The starting design is a nanobody that sits against a mostly helical face of its target, a helix-turn-helix domain-containing protein from Brevundimonas sp.

Target sequence: MHFRPAANDVLVAEDLAFVQWFGVSAGRARVLSMLWRAQGEIVSASCFGLSRRSVYVYVSELRMALDPGAIHTRSKSGYALTQSGLDECRAALGAMHRWWSSEAAESRSLAA

Starting nanobody: EVQLVESGGGLVQAGGSLRLSCVASGIILKNHRLAWYRQPPGNERDWVATIRGGLTAYADSVKGRFTVSRDNAKNTLYLQMNSLEPEDTATYYCWDRDDQIWGQGTLVTVSS

Modelled complex:
């Protein structure tokens, strides 16, 4: 069973930016987006809409995509982005926004 | 064997410049997602800069002073560091996210 769990689990622009910039799946990007939106505050493992095992696996994969120190595990509480992880995510969002803006301008010109 | 080897570190006075190199062997860096990280003495490792295709992104603390680049013909990642400050003192690591490998690091010491 690998379908999205709810109809309101729409991929937001942040999720897409993380998919494209870090090369992670939509599920991993969703977890990263929730950590990003918490701005370094702890997000309980139960808040992700996934089993605790799946969250553990997803966070492990995100550490490989960003770096091992980007996400702290807060024992019995959940997970939080470090300041370095926040900086990297902010820069990724900015870079993807610039890329998409450039691509839209080229499409609009249609000079071919 | 796949290796990344950093070089170019050393002692420099505040306001000075250094260029770090990261030479890859056993892999081709073209189209890889590459980054520089740094670890100040006694502190956690921090993200510095990323290059991915034609896109670059920088941590706020180094923006405008550092430039990341890649020479595909030499299979080398560079970090040009200008206007160095004592707070830039750290061991600098290159990171190839696609191959999940780090270099061994090169020490940069910026004296006041």
């Amino acid at each position: 069973m690998h379908f999205r769990p709810a109809a309101n689990d729409v991929l937001v622009a942040e999720d897409l930016a993380f998919v494209q910039w870090f090369g992670v799946s939509a599920g991993r990007a969703r977890v990263l987006s929730m950590l990003w939106r918490a701005q370094g505050e702890i997000v309980s493992a139960s808040c992700f809409g996934l089993s605790r095992r799946s969250v553990y696996v997803y966070v492990s994969e995100l550490r490989m995509a960003l770096d091992p120190g980007a996400i702290h595990t807060r024992s019995k509480s959940g997970y939080a982005l470090t300041q370095s992880g926040l900086d990297e995510c902010r820069a990724a969002l900015g870079a993807m926004h610039r890329w998409w803006s450039s691509e839209a301008a080229e499409s609009r010109s249609l000079a071919a | 064997e796949v290796q990344l080897v950093e070089s170019g570190g050393g002692l420099v006075q505040a306001g000075g410049s250094l260029r770090l190199s990261c030479v890859a062997s056993g892999i081709i860096l073209k189209n890889h997602r590459l980054a520089w990280y740094r670890q100040p003495p006694g502190n956690e490792r921090d993200w510095v800069a990323t290059i991915r295709g034609g896109l670059t992104a920088y941590a706020d603390s180094v923006k405008g002073r550092f430039t990341v680049s890649r020479d595909n013909a030499k299979n080398t990642l560079y970090l040009q560091m200008n206007s160095l400050e004592p707070e830039d003192t750290a061991t600098y690591y290159c990171w190839d996210r696609d191959d999940q490998i780090w270099g061994q690091g090169t020490l940069v010491t910026v004296s006041s």

Residues are numbered sequentially along each chain, not by an antibody scheme. The binder's CDR2 gathers around target Trp21, CDR1 reaches the backbone of target Phe22, and CDR3 lies against target Phe22, Met64 and Ala65. The framework joins in too: binder Tyr37 hydrogen-bonds to target Leu66, Asp67 and Glu88, while binder Trp47 rests on the helix carrying Glu88. All structures and outcomes here are computed, and none has been checked in the laboratory.

What does Thr50Lys do in CDR2, where the binder's threonine rests against target Trp21? Predicted affinity falls sharply, and the starting design stays. The variant cannot be placed reliably on the target, so its contacts are unknown. A long, charged lysine may not fit where the small threonine sits.

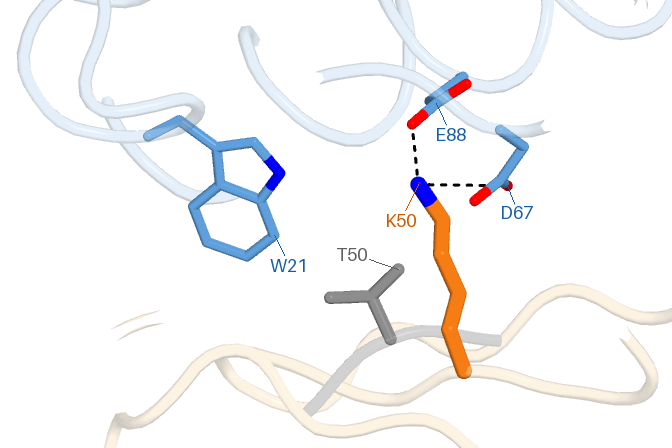
Thr50Lys near target Trp21, Asp67 and Glu88, with the old side chain in gray, the new one in orange and target residues in blue. Throughout, dashed lines are the polar contacts of just the one model drawn; a bond that most other predictions lack is treated as absent in the text.

How does Arg52Phe fare, replacing a CDR2 arginine that touches target Trp21 and hydrogen-bonds to the backbone of Gln20? Predicted affinity rises greatly, and this becomes the current lead. Phenylalanine gives up the hydrogen bond but stays against Trp21. Meanwhile, binder Arg33 gains hydrogen bonds to the backbone of target Gln20 and Trp21, along with packing against Phe22. The ring probably suits the tryptophan better, leaving Arg33 to serve the nearby backbone.

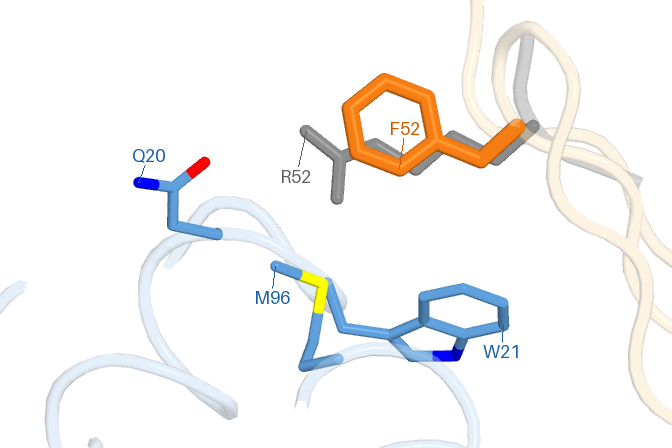
Arg52Phe with target Gln20, Trp21 and Met96.

What follows from Leu55Tyr, at a CDR2 leucine that touches target Trp21 and Trp99? The swap is strongly disfavored by the calculation. Tyrosine keeps Trp99 but loses Trp21, perhaps because its larger, flat side chain fits this space less well than branched leucine.

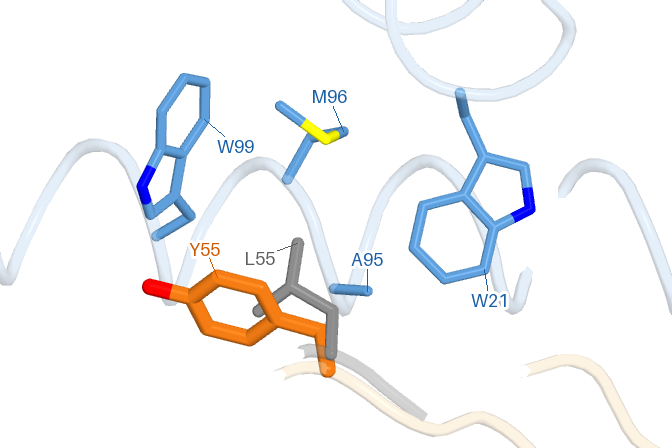
Leu55Tyr among target Trp21, Ala95, Met96 and Trp99.

And Arg97Tyr in CDR3? In the current lead, this arginine lies against target Phe22 and Ala65, hydrogen-bonds to the Ala65 backbone and forms a salt bridge with Glu88. The variant underperforms in silico by a wide margin. No trustworthy binding arrangement emerges, but losing a flexible, positive partner for Glu88 is a plausible cause.

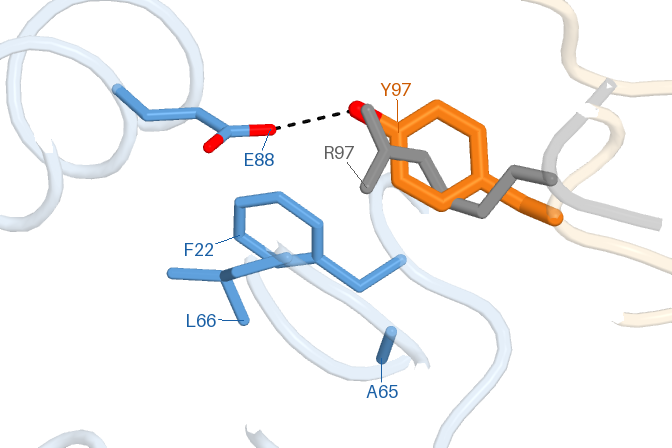
Arg97Tyr with target Phe22, Ala65, Leu66 and Glu88.

What happens when Phe52Pro replaces the binder's ring beside target Trp21? Predicted affinity decreases steeply, and the nanobody's placement becomes uncertain. Proline offers no aromatic face and restricts the backbone, so it may both remove packing and distort CDR2.

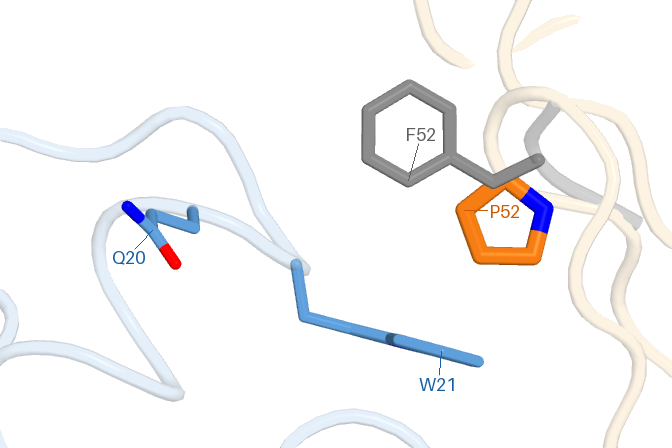
Phe52Pro beside target Gln20 and Trp21.

How does Thr50Val play out, putting a side chain of similar size where the binder's threonine meets target Trp21? It is predicted to destabilize the complex severely. There is no dependable structure to inspect. Since valine nearly matches threonine in shape, and neither it nor lysine has a hydroxyl, that group may matter in a way the contacts do not reveal.

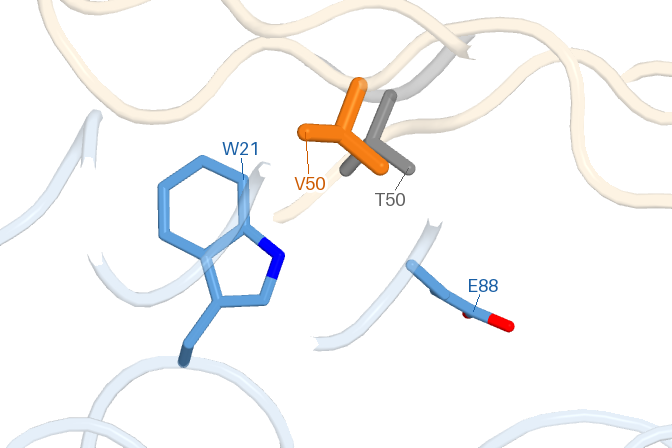
Thr50Val near target Trp21 and Glu88.

What about Arg33Pro in CDR1? The arginine hydrogen-bonds to the backbone of target Gln20 and Trp21 and leans on Phe22 and Gly23. Predicted affinity falls in this round. Proline makes no lasting contact with the target, and its inability to donate hydrogen bonds is a likely cost. Binder Arg97 also changes partners, gaining a bond to the target's Trp21 backbone but losing its Ala65 hydrogen bond and Glu88 salt bridge.

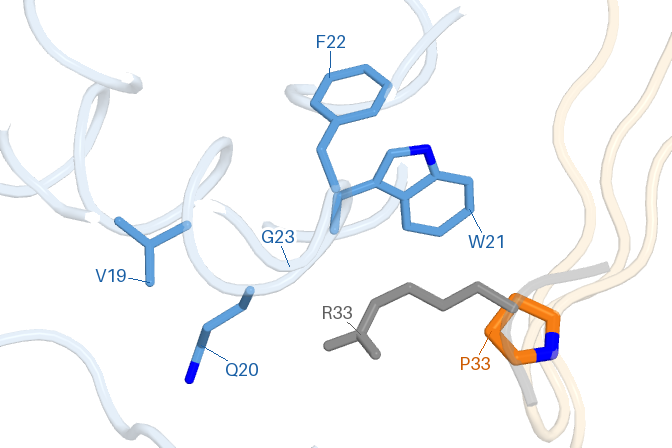
Arg33Pro alongside target residues Val19 through Gly23.

Does Phe52Tyr, which adds a hydroxyl to the binder's ring against target Trp21, make a difference? Predicted affinity is essentially unchanged, so the current lead keeps phenylalanine. Tyrosine touches target Gln20 as well as Trp21, which suggests that the shared ring does the useful work.

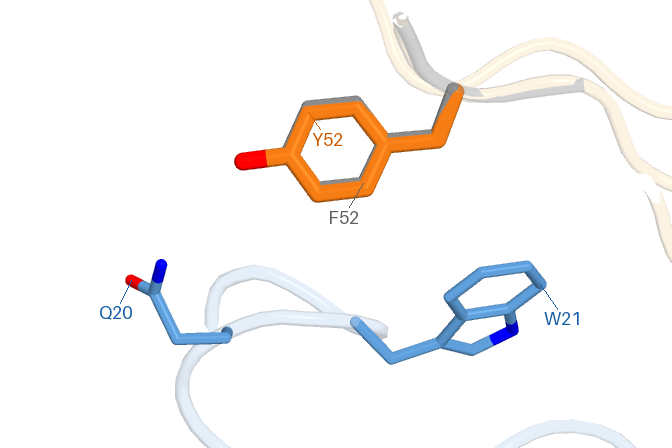
Phe52Tyr beside target Gln20 and Trp21.

What of Phe52His, at that same contact with target Trp21? This variant underperforms the current lead in silico. Histidine still meets Trp21, but binder Arg33 no longer rests on target Phe22 and Gly23. The smaller, more polar ring may support the neighboring packing less well in this design.

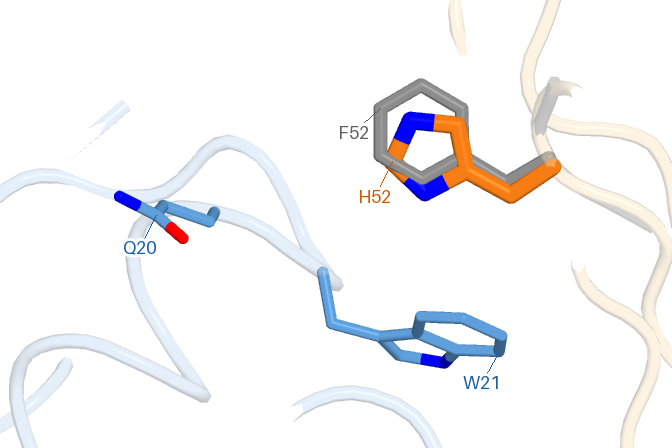
Phe52His with target Gln20 and Trp21.

How does the calculation treat Tyr58Phe, at a CDR2 tyrosine that only grazes target Ala91? The swap is neither favored nor disfavored to any clear degree, and it is not kept. Phenylalanine has no persistent target contact, so the missing hydroxyl probably contributes little to this interface.

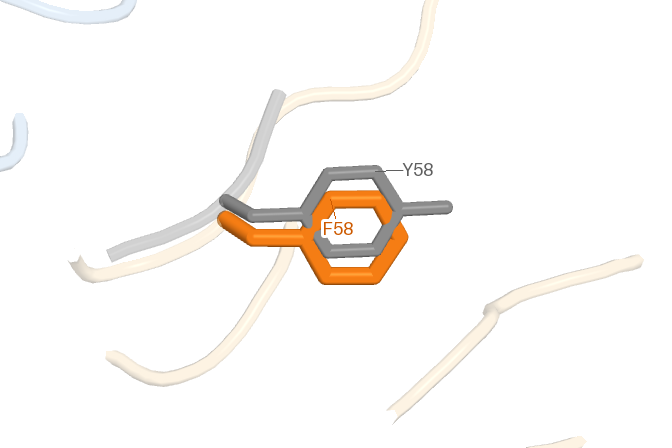
Tyr58Phe, with no target residue close enough to be drawn.

What does Leu55Phe do to the binder's contact with target Trp21 and Trp99? Predicted affinity decreases. Phenylalanine touches both tryptophans, just as leucine does, so the contacts alone do not explain the loss. Taken with the tyrosine result, it suggests that a ring is the less suitable shape here.

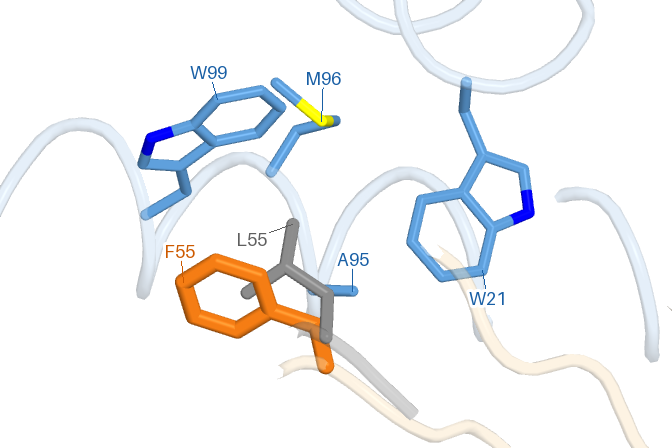
Leu55Phe among target Trp21, Ala95, Met96 and Trp99.

How does Arg97Lys compare, given the arginine's packing with target Phe22 and Ala65, its Ala65 backbone bond and its Glu88 salt bridge? The swap is predicted to stabilize the complex and joins Phe52 in the current lead. Lysine gives up the packing but keeps those polar contacts and adds a hydrogen bond to the backbone of target Leu66. Elsewhere, the backbone of binder Thr56 gains a bond to target Arg98, while binder Arg33 loses touch with target Gly23. Lysine's compact charged tip may fit better between the backbone oxygens and the glutamate.

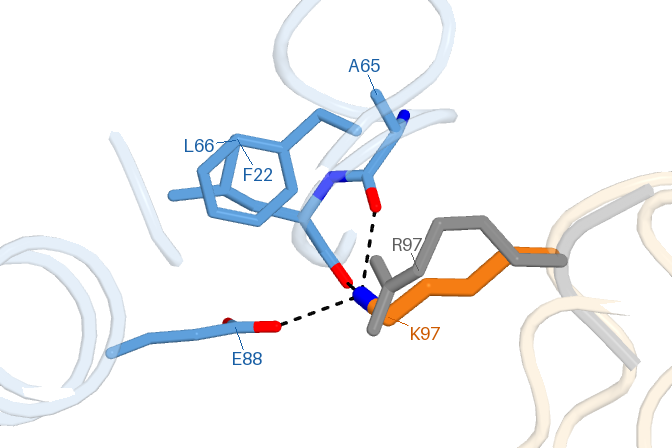
Arg97Lys with target Phe22, Ala65, Leu66 and Glu88.

With Lys97 in the binder, what does Leu55Tyr do where leucine still meets target Trp21 and Trp99? It is disfavored by the calculation, though less heavily than before. This time tyrosine reaches both tryptophans, so losing Trp21 cannot be the whole explanation. A poorer fit for aromatic rings remains the likelier reading.

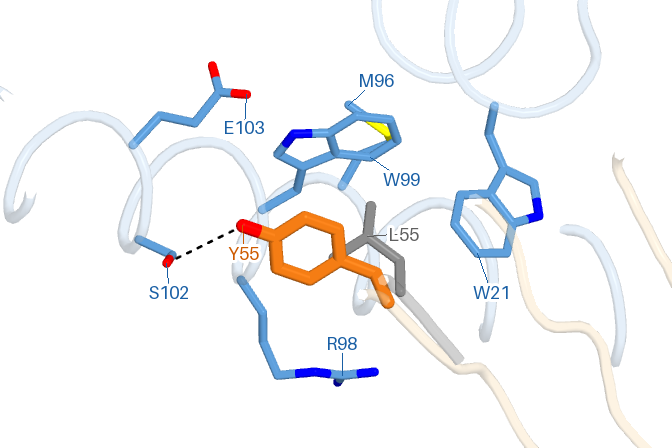
Leu55Tyr with target residues including Trp21, Met96, Arg98 and Trp99.

What comes of Arg33Asn, when the binder's arginine bonds to the backbone of target Gln20 and Trp21 and lies against Trp21 and Phe22? Predicted affinity falls a long way. Asparagine retains only the Trp21 backbone bond, and the link from binder Thr56 to target Arg98 disappears. Like proline, asparagine seems to lack the reach to cover this stretch.

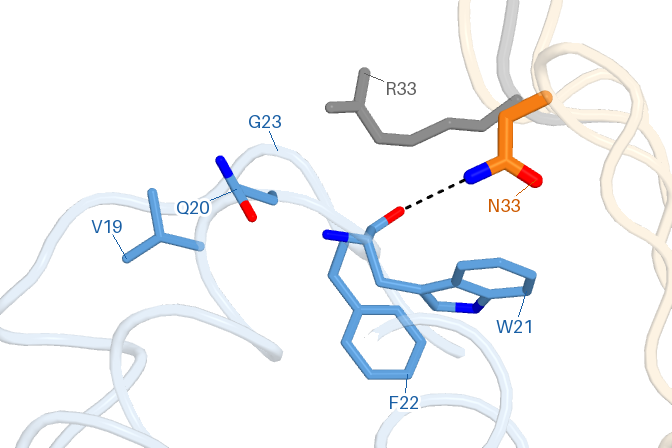
Arg33Asn alongside target residues Val19 through Gly23.

How does Phe52His behave against target Trp21 now that the binder carries Lys97? Predicted affinity holds roughly steady, and phenylalanine stays. Histidine keeps the Trp21 contact, and in this round binder Arg33 loses no packing. The cost of a swap can apparently depend on the rest of the design.

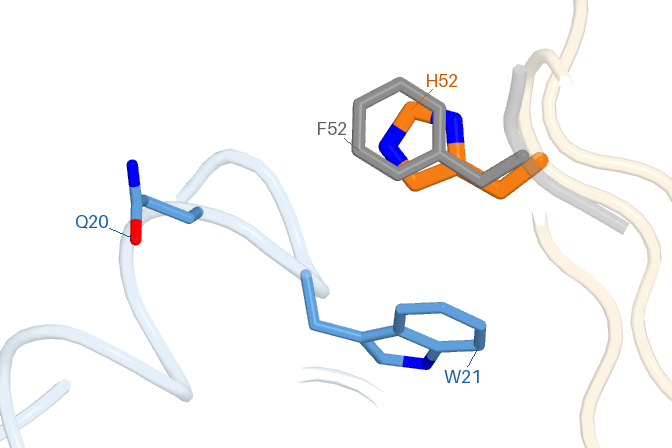
Phe52His next to target Gln20 and Trp21.

What is the effect of Trp95Tyr, at a CDR3 tryptophan that merely brushes target Met64 and Leu66? The variant outperforms the current lead in silico and replaces it. Tyrosine hydrogen-bonds to the Met64 backbone, probably because its hydroxyl reaches a partner that the bulkier tryptophan cannot engage.

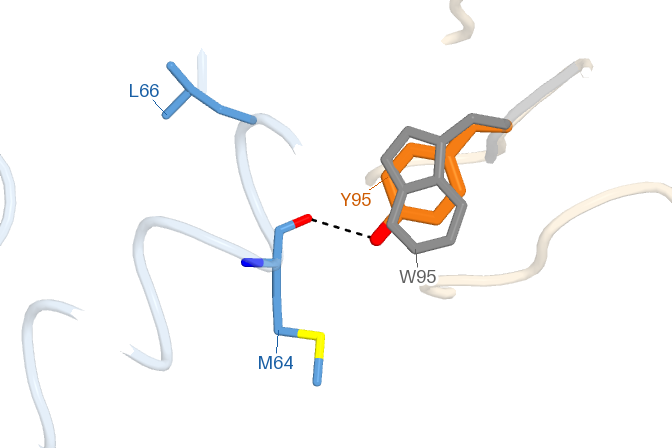
Trp95Tyr beside target Met64 and Leu66.

The best design overall carries Arg52Phe, Arg97Lys and Trp95Tyr, and its predicted affinity is far above that of the start. Its interface is modelled with confidence.

Final nanobody: EVQLVESGGGLVQAGGSLRLSCVASGIILKNHRLAWYRQPPGNERDWVATIFGGLTAYADSVKGRFTVSRDNAKNTLYLQMNSLEPEDTATYYCYDKDDQIWGQGTLVTVSS

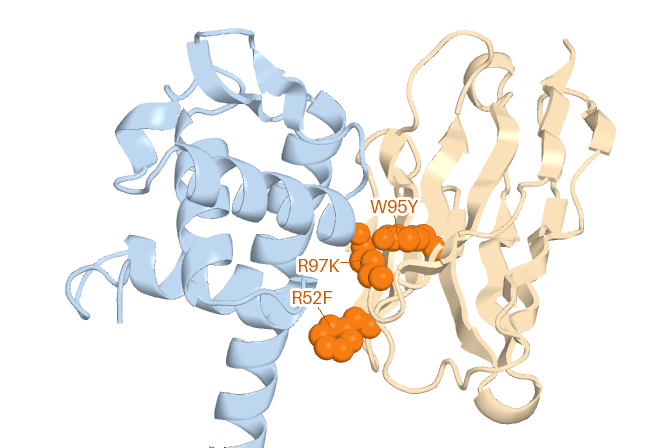
The whole final complex, with the target in pale blue, the binder in pale orange and the side chains that differ from the start as orange spheres.

For this target, the predictions favor a binder that surrounds target Trp21 with closely matched side chains. That means threonine at binder position 50, leucine at 55 to reach target Trp99 as well, and an aromatic ring at 52, where phenylalanine and tyrosine do about equally well and histidine depends on context.

They also favor hydrogen-bond donors that reach the target's exposed backbone: binder Arg33 for Gln20 and Trp21, binder Tyr95 for Met64, and binder Lys97 for Ala65 and Leu66, with its charge paired to target Glu88. Framework Tyr37 and Trp47 contact the target in both the starting and final designs, though no round tests them, and binder position 58 tolerates losing its hydroxyl.

The calculations argue against lysine or even valine at binder position 50, proline or the original arginine at 52, phenylalanine or tyrosine at 55, proline or asparagine at 33, and tyrosine in place of the positive charge at 97.